Mutating a minibinder against an EVE domain-containing protein

The target was an EVE domain-containing protein from Thermoprotei.

Target sequence: MLGVEELPKYWIITVTEENWQVVKSTNIYGAPETQISRSAHNLIKPGDIIIFYVRKKGSKNLGGKFVGAFKVVSDWYRDDKPLWPDETREGKVKYPWRVKLEPIRLGVADFKELVPKLKFIEKKDRAQAYLVGTPANLRRPISEQDAMTIIESLS

Starting binder sequence: MSRRRERRLARQIRRHAARLARSSPAAREYLRRIGPLPDLSAERYRRFFHALLDVIIEENRRRRQ

A model of the two together, with the target as the first chain:
Amino acid sequence: MLGVEELPKYWIITVTEENWQVVKSTNIYGAPETQISRSAHNLIKPGDIIIFYVRKKGSKNLGGKFVGAFKVVSDWYRDDKPLWPDETREGKVKYPWRVKLEPIRLGVADFKELVPKLKFIEKKDRAQAYLVGTPANLRRPISEQDAMTIIESLS
Amino acid sequence: MSRRRERRLARQIRRHAARLARSSPAAREYLRRIGPLPDLSAERYRRFFHALLDVIIEENRRRRQ
Repeated sequence: MLGVEELPKYWIITVTEENWQVVKSTNIYGAPETQISRSAHNLIKPGDIIIFYVRKKGSKNLGGKFVGAFKVVSDWYRDDKPLWPDETREGKVKYPWRVKLEPIRLGVADFKELVPKLKFIEKKDRAQAYLVGTPANLRRPISEQDAMTIIESLS
Repeated sequence: MSRRRERRLARQIRRHAARLARSSPAAREYLRRIGPLPDLSAERYRRFFHALLDVIIEENRRRRQ
């Protein structure tokens, strides 16, 4: 298993506040079948780093903030047990594809305050568009420099 | 290809490692023990950086007990 020696990629993943609480408590991220089969999610490999951003819409406390950085420590695996709050409420698995994570740093960093420092946000007056529902955070990794800027800001 | 570009990238990676280690006693001790790493390729500095992340991860695991 020498694939972990490839250069790691850095990913931003946008989640709901409710789903972030599950990631934080379980160190598991889950994706629906459509994201694995049709998007860049299958490009996430062990050794990569995921930074979570909590979407503003529907959030009470953490909306608009980066909340943690994690190393990916497993391949994608399938799990048929409900884990997420909406899965438990509905009694069905919606995010069957999972990866195990290990926390590098937990904390809070305000996205709005980081915008001037982040190179992947080229149009600063449209900063929010780079994170909300954007294929970029599902299909394109960010640079190591931008990732470190975010991770160092988590406090 | 450029030796100058490679050295610049290696310095950047080391700076990031030091900044990240400020909040991790285990990472600071690891950096202290291995000392300066001149003449490393950017690829070797990236491998070093991920070894440092594993030190931080292990420290976090111990704290979760």

All structures and binding outcomes here were computed, and none was measured.

Trial 1. Mutating the binder from I to W at position 56 and R to K at position 61 was predicted to weaken binding greatly, so the starting design remained the reference. Both sit in helix 3, where I56 had grazed target I104 and R61 had formed a salt bridge with target E102. The mutant could not be placed reliably, leaving it unclear whether tryptophan's bulk or lysine's shorter reach was responsible.

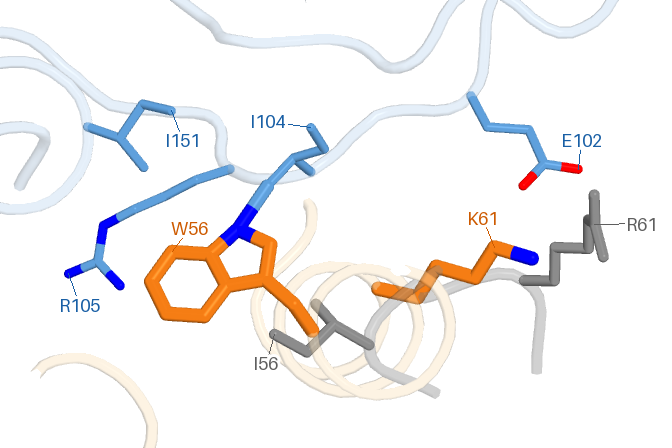
I to W at position 56 and R to K at position 61, with old side chains gray, new ones orange, and target E102, I104, R105 and I151 blue. These views use one predicted model apiece and draw its polar contacts as dashes; some don't hold up in repeat predictions, and the text doesn't count them.

Trial 2. A to G at position 27, R to E at position 47 and F to M at position 49 together came out far behind in the prediction. A27, in helix 2, had no stable target contact, while R47 had paired with target E5 and F49 had rested against target M148. No dependable complex emerged, though repulsion between the new glutamate and target E5 is one plausible contributor.

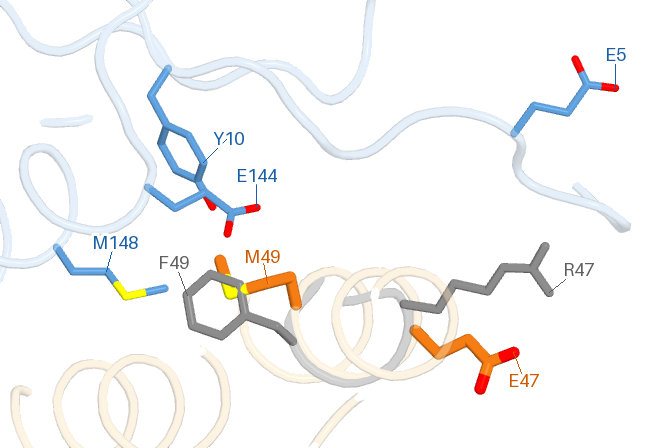
F to M at position 49 and R to E at position 47, with target E5, Y10, E144 and M148.

Trial 3. I to V at position 57 with R to A at position 61 was predicted to destabilize the complex. Valine kept isoleucine's contacts with target K71 and E102 but no longer reached I104, and alanine gave up the salt bridge to target E102. Either loss could account for the result.

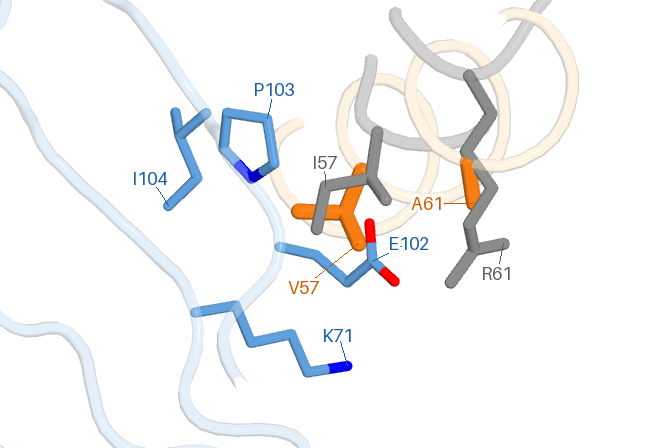
I to V at position 57 and R to A at position 61, with target K71, E102 and I104.

Trial 4. Predicted binding weakened sharply with N to G at position 60 and R to E at position 61. N60 had hydrogen-bonded to the backbone of target P103 and I104, which glycine has no side chain to do, and glutamate reversed the charge that had paired with target E102. Both explanations are inferences, since the mutant's placement was uncertain.

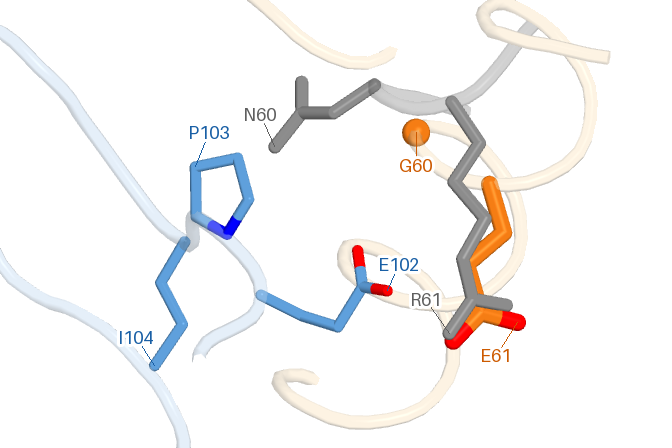
N to G at position 60 and R to E at position 61, with target E102, P103 and I104.

Trial 5. R to N at position 47 plus R to S at position 64 came out behind in the prediction. The arginines had formed salt bridges with target E5 and E102 respectively, and R64 had also lain against target P103. Removing two positive charges facing acidic residues may have hurt, but there was no trustworthy structure to check this against.

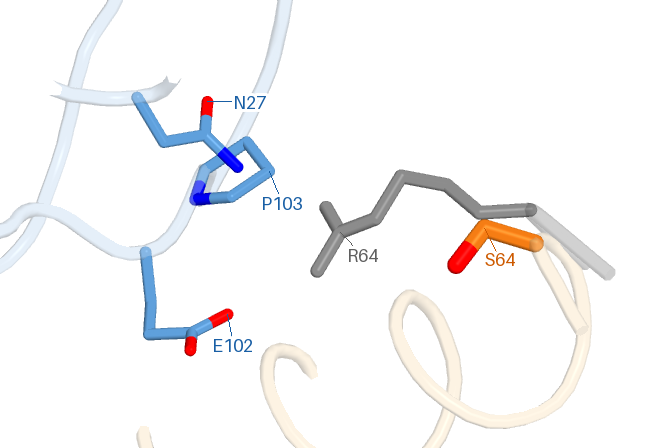
R to S at position 64, with target N27, E102 and P103.

Trial 6. Combining R to H at position 47 with N to Q at position 60 was predicted to weaken binding. Histidine lost the salt bridge to target E5 and found no steady replacement. The longer glutamine kept the backbone hydrogen bond to target I104 but not P103, suggesting that asparagine's length fitted better. Binder R61 also stopped packing against target E102.

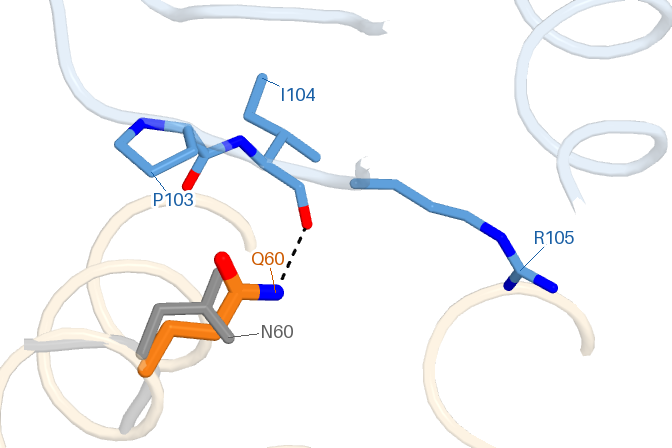
N to Q at position 60, with target P103, I104 and R105.

Trial 7. R to N at position 19 and I to V at position 56 left predicted binding about the same, and neither was kept. In helix 1, N19 still leaned on target E152 but traded that salt bridge for a hydrogen bond to target R105, perhaps an even exchange. V56, like isoleucine, only brushed target I104, and binder L53 lost its contact with that residue.

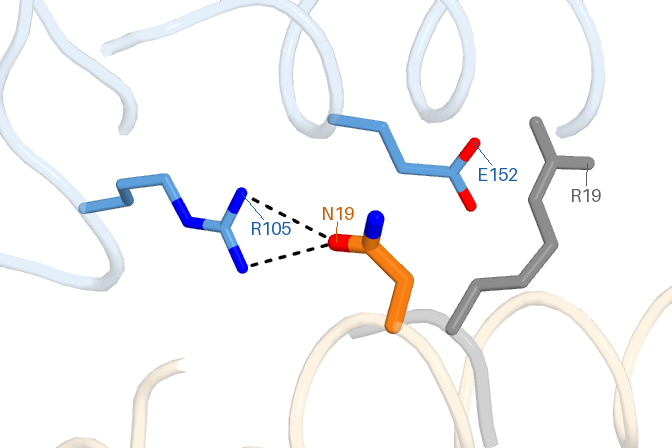
R to N at position 19, with target R105 and E152.

Trial 8. R to Q at position 19, F to Q at position 49 and R to Q at position 61 were predicted to destabilize the complex severely. No reliable binding mode was found. Neutral, polar glutamines could not preserve the salt bridges to target E152 and E102, and one was probably a poor substitute for the ring against hydrophobic target M148.

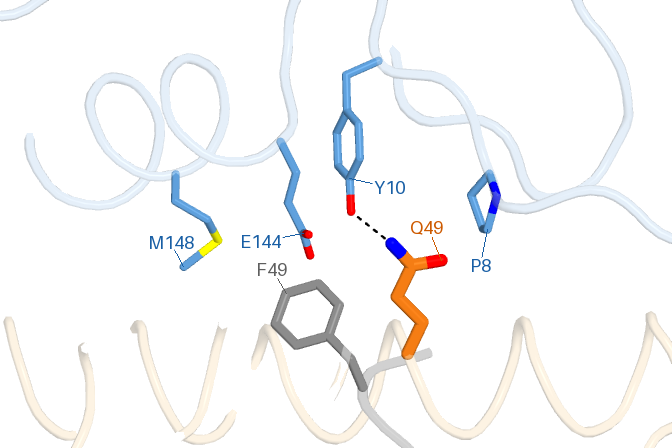
F to Q at position 49, with target P8, Y10, E144 and M148.

Trial 9. With F to S at position 49 and I to V at position 57, the design fell behind in the prediction. F49 had covered target M148, and I57 had spanned target K71, E102 and I104. The smaller side chains presumably buried less nonpolar surface, although their contacts could not be modelled with confidence.

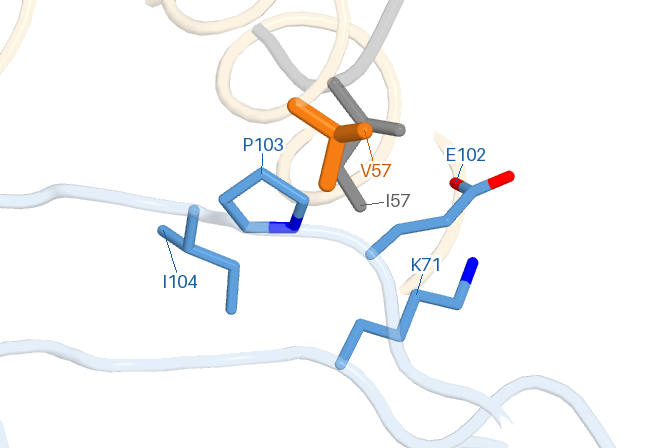
I to V at position 57, with target K71, E102, P103 and I104.

Trial 10. S to D at position 23 with F to Y at position 49 was predicted to strengthen binding, and this became the reference. In helix 1, aspartate turned a hydrogen bond with target R105 into a salt bridge, while binder Q12, I13 and H16 gained packing against target Q145, M148 and E152 respectively. Tyrosine only skimmed target Y10, M148 and I151, where phenylalanine had sat against M148. The charge pair therefore seems the likelier benefit, but it was not tested alone.

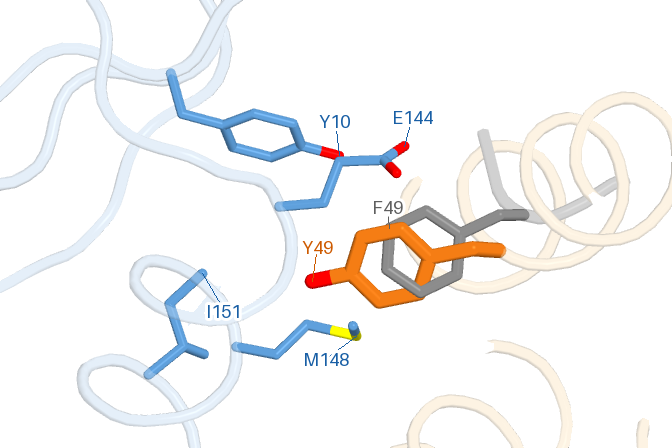
F to Y at position 49, with target Y10, E144, M148 and I151.

Trial 11. L to G at position 40, Y to F at position 49 and H to Y at position 50 came out ahead in the prediction, and all were carried forward alongside D23. F49 again rested on target M148. Y50 kept histidine's contact with target P8 and replaced its hydrogen bond to target Y10 with bonds to K71 and the G47 backbone, plausibly through its longer reach. Binder L20 and D23 gained packing against target I151 and R105 respectively. Position 40, in a loop, had no steady target contact before or after.

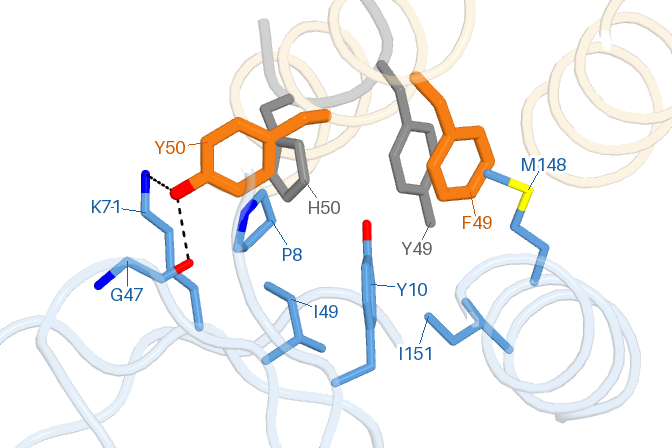
H to Y at position 50 and Y to F at position 49, with target P8, Y10, G47, K71 and M148.

Trial 12. I to M at position 13, H to L at position 16 and R to E at position 61 were predicted to weaken binding greatly. M13 added contact with target E144 and L16 with target I151, but histidine's hydrogen bonds to target Q145 and E152 disappeared, and E61 sat near the like charge of target E102. The binder shifted, and Y50 lost its bond to target G47. The new packing apparently could not offset the repulsion and lost polar contacts.

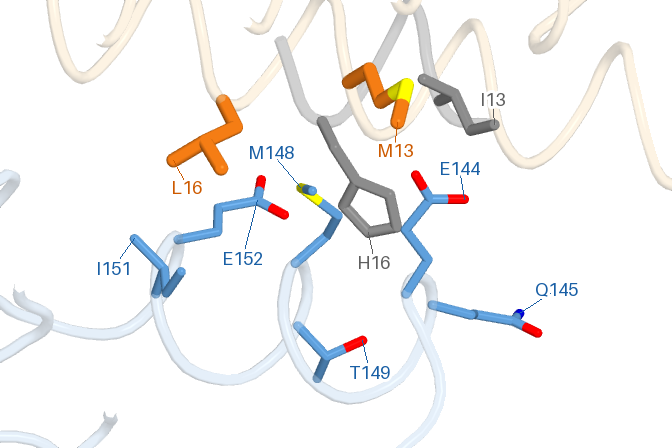
H to L at position 16 and I to M at position 13, with target E144, Q145, M148, I151 and E152.

Trial 13. The pairing of I to G at position 13 and R to L at position 46 landed far behind in the prediction. Glycine gave up the contact with target M148, and leucine lost the salt bridge to target E144, settling against target V4 and P8 instead. The binder moved, breaking H16's hydrogen bonds, which suggests that one or both original residues had helped hold it in register.

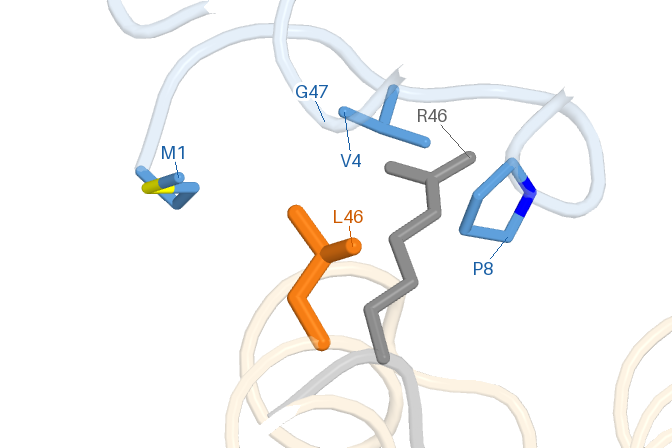
R to L at position 46, with the old binder overlaid on the new pose, and target M1, V4, P8 and G47.

Trial 14. Predicted stability was essentially unchanged by L to V at position 9 and R to K at position 64, so the reference stayed. Valine made lighter contact with target Q145, and lysine left target E102 and P103 to graze N27. Binder Y50 gained packing against target G47 but lost its bond to target K71. The salt bridge at position 64 thus appeared dispensable here.

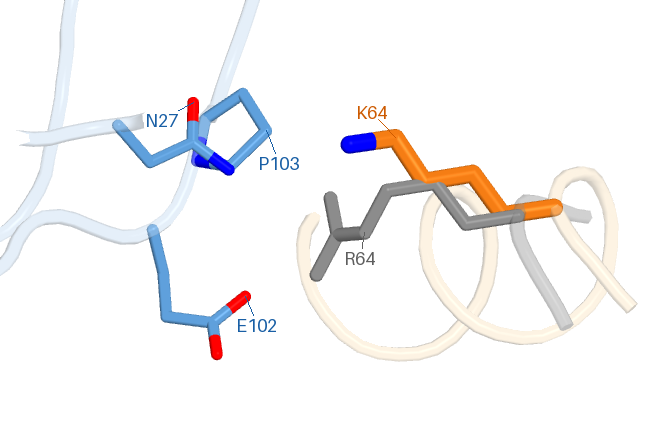
R to K at position 64, with target N27, E102 and P103.

Trial 15. L to Q at position 9, R to N at position 19 and Y to W at position 50 were predicted to destabilize the complex markedly. Q9 lost touch with target Q145, and W50 lay against target L7 and P8 without tyrosine's hydrogen bonds. N19 again exchanged its salt bridge for hydrogen bonding to target R105, which now also lay near the like-charged binder R22. Binder I13 came off target M148. Since N19 had been tolerated in trial 7, suspicion falls more on the other mutations or the combination.

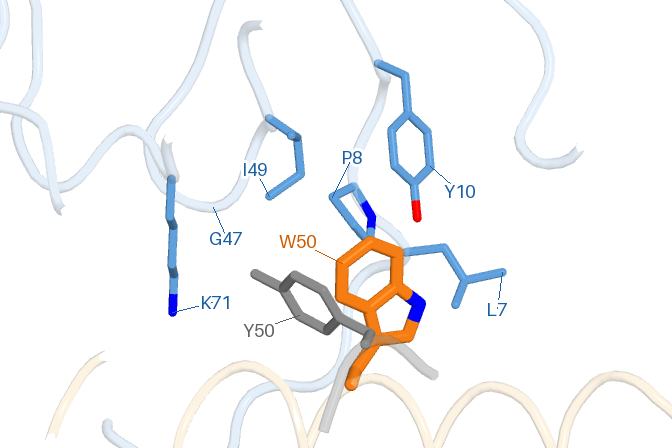
Y to W at position 50, with target L7, P8, G47 and K71.

Trial 16. E to V at position 43 with I to N at position 57 came out far behind in the prediction. E43 had only brushed target L7, whereas I57 had nestled against target K71, E102 and I104. A polar amide probably suited that patch of side-chain carbons poorly, though the mutant gave no credible structure to confirm it.

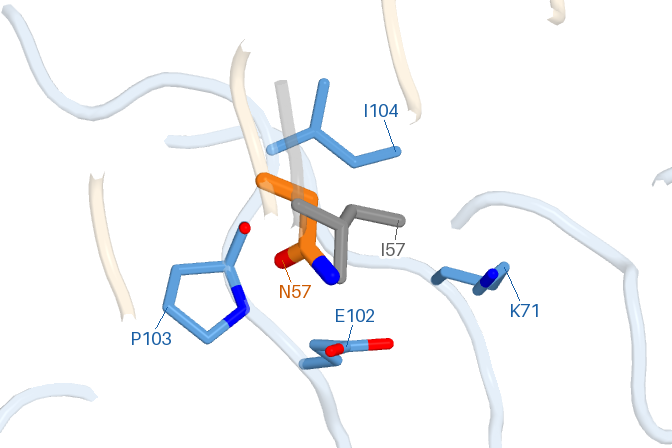
I to N at position 57, with target K71, E102, P103 and I104.

Trial 17. L to I at position 9 and F to L at position 48 were predicted to strengthen binding, making this the new reference. I9 only skimmed target E144 and Q145, where leucine had packed against Q145, and position 48 had no steady target contact either way. Binder L20 gained a backbone hydrogen bond to target R105 but lost packing against R105 and I151, and Y50 lost its bond to target K71. These contacts do not readily explain the gain.

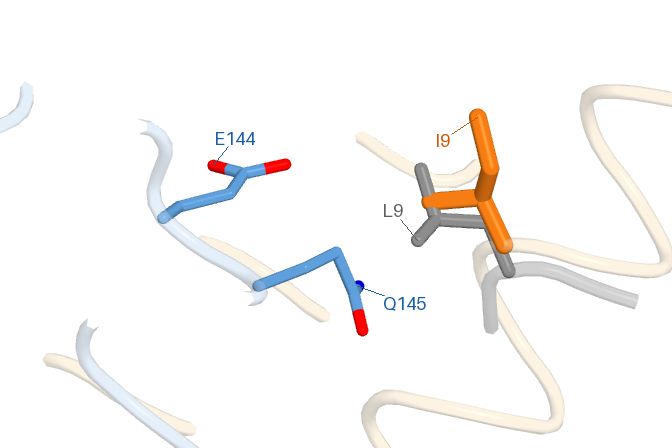
L to I at position 9, with target E144 and Q145.

Trial 18. R to K at position 19, L to F at position 20 and R to K at position 46 came out behind in the prediction. The lysines preserved the salt bridges to target E152 and E144. F20 lay against target R105, I151 and E152 but lacked L20's backbone hydrogen bond, and binder H16 lost its contacts with target Q145 and T149. The larger ring may have disturbed helix 1's fit, though the lysines cannot be ruled out.

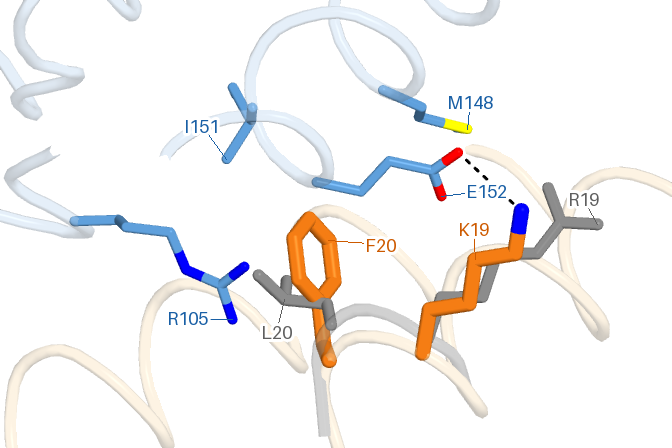
L to F at position 20 and R to K at position 19, with target R105, M148, I151 and E152.

The best design overall came from trial 17 and finished far ahead of the start in the prediction, with a confidently modelled interface. It carried L to I at position 9, S to D at position 23, L to G at position 40, F to L at position 48 and H to Y at position 50.

Final binder sequence: MSRRRERRIARQIRRHAARLARDSPAAREYLRRIGPLPDGSAERYRRLFYALLDVIIEENRRRRQ

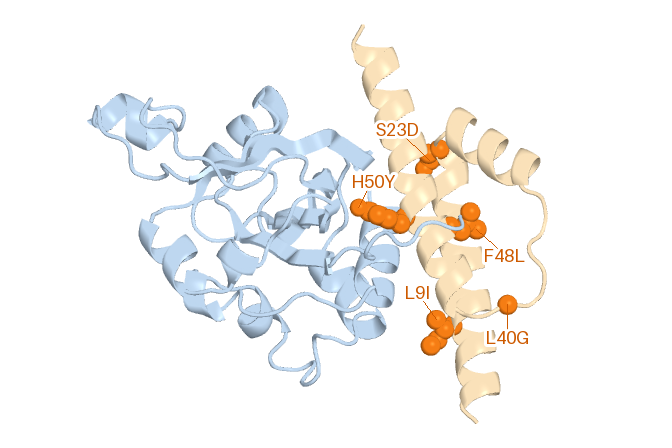
The final complex, with the target pale blue, the binder pale orange and side chains that differ from the start as orange spheres.

The predictions favored a binder that engaged this target through helices 1 and 3. On helix 1, that meant hydrophobic I13 against target M148, H16 hydrogen-bonding to target Q145 and E152, and acidic D23 opposite target R105. On helix 3, it meant aromatic F49 against target M148, Y50 reaching the target's G47 backbone, aliphatic L53, I56 and I57 around target I104, and the short amide of N60 bonding to the target backbone. Complementary charges surrounded these contacts, with binder R19, R46 and R61 facing target E152, E144 and E102, and binder D54 facing target K71.

Positions 19 and 64 seemed to allow some substitution, although every mutation came with others, so single-residue lessons remain inferences. The predictions disfavored designs that replaced R47 or R61, especially with an acid, put small or polar non-aromatic residues at 49 or 57, added bulky rings at 20 or 56, or gave up the polar contacts of H16, R46, Y50 or N60.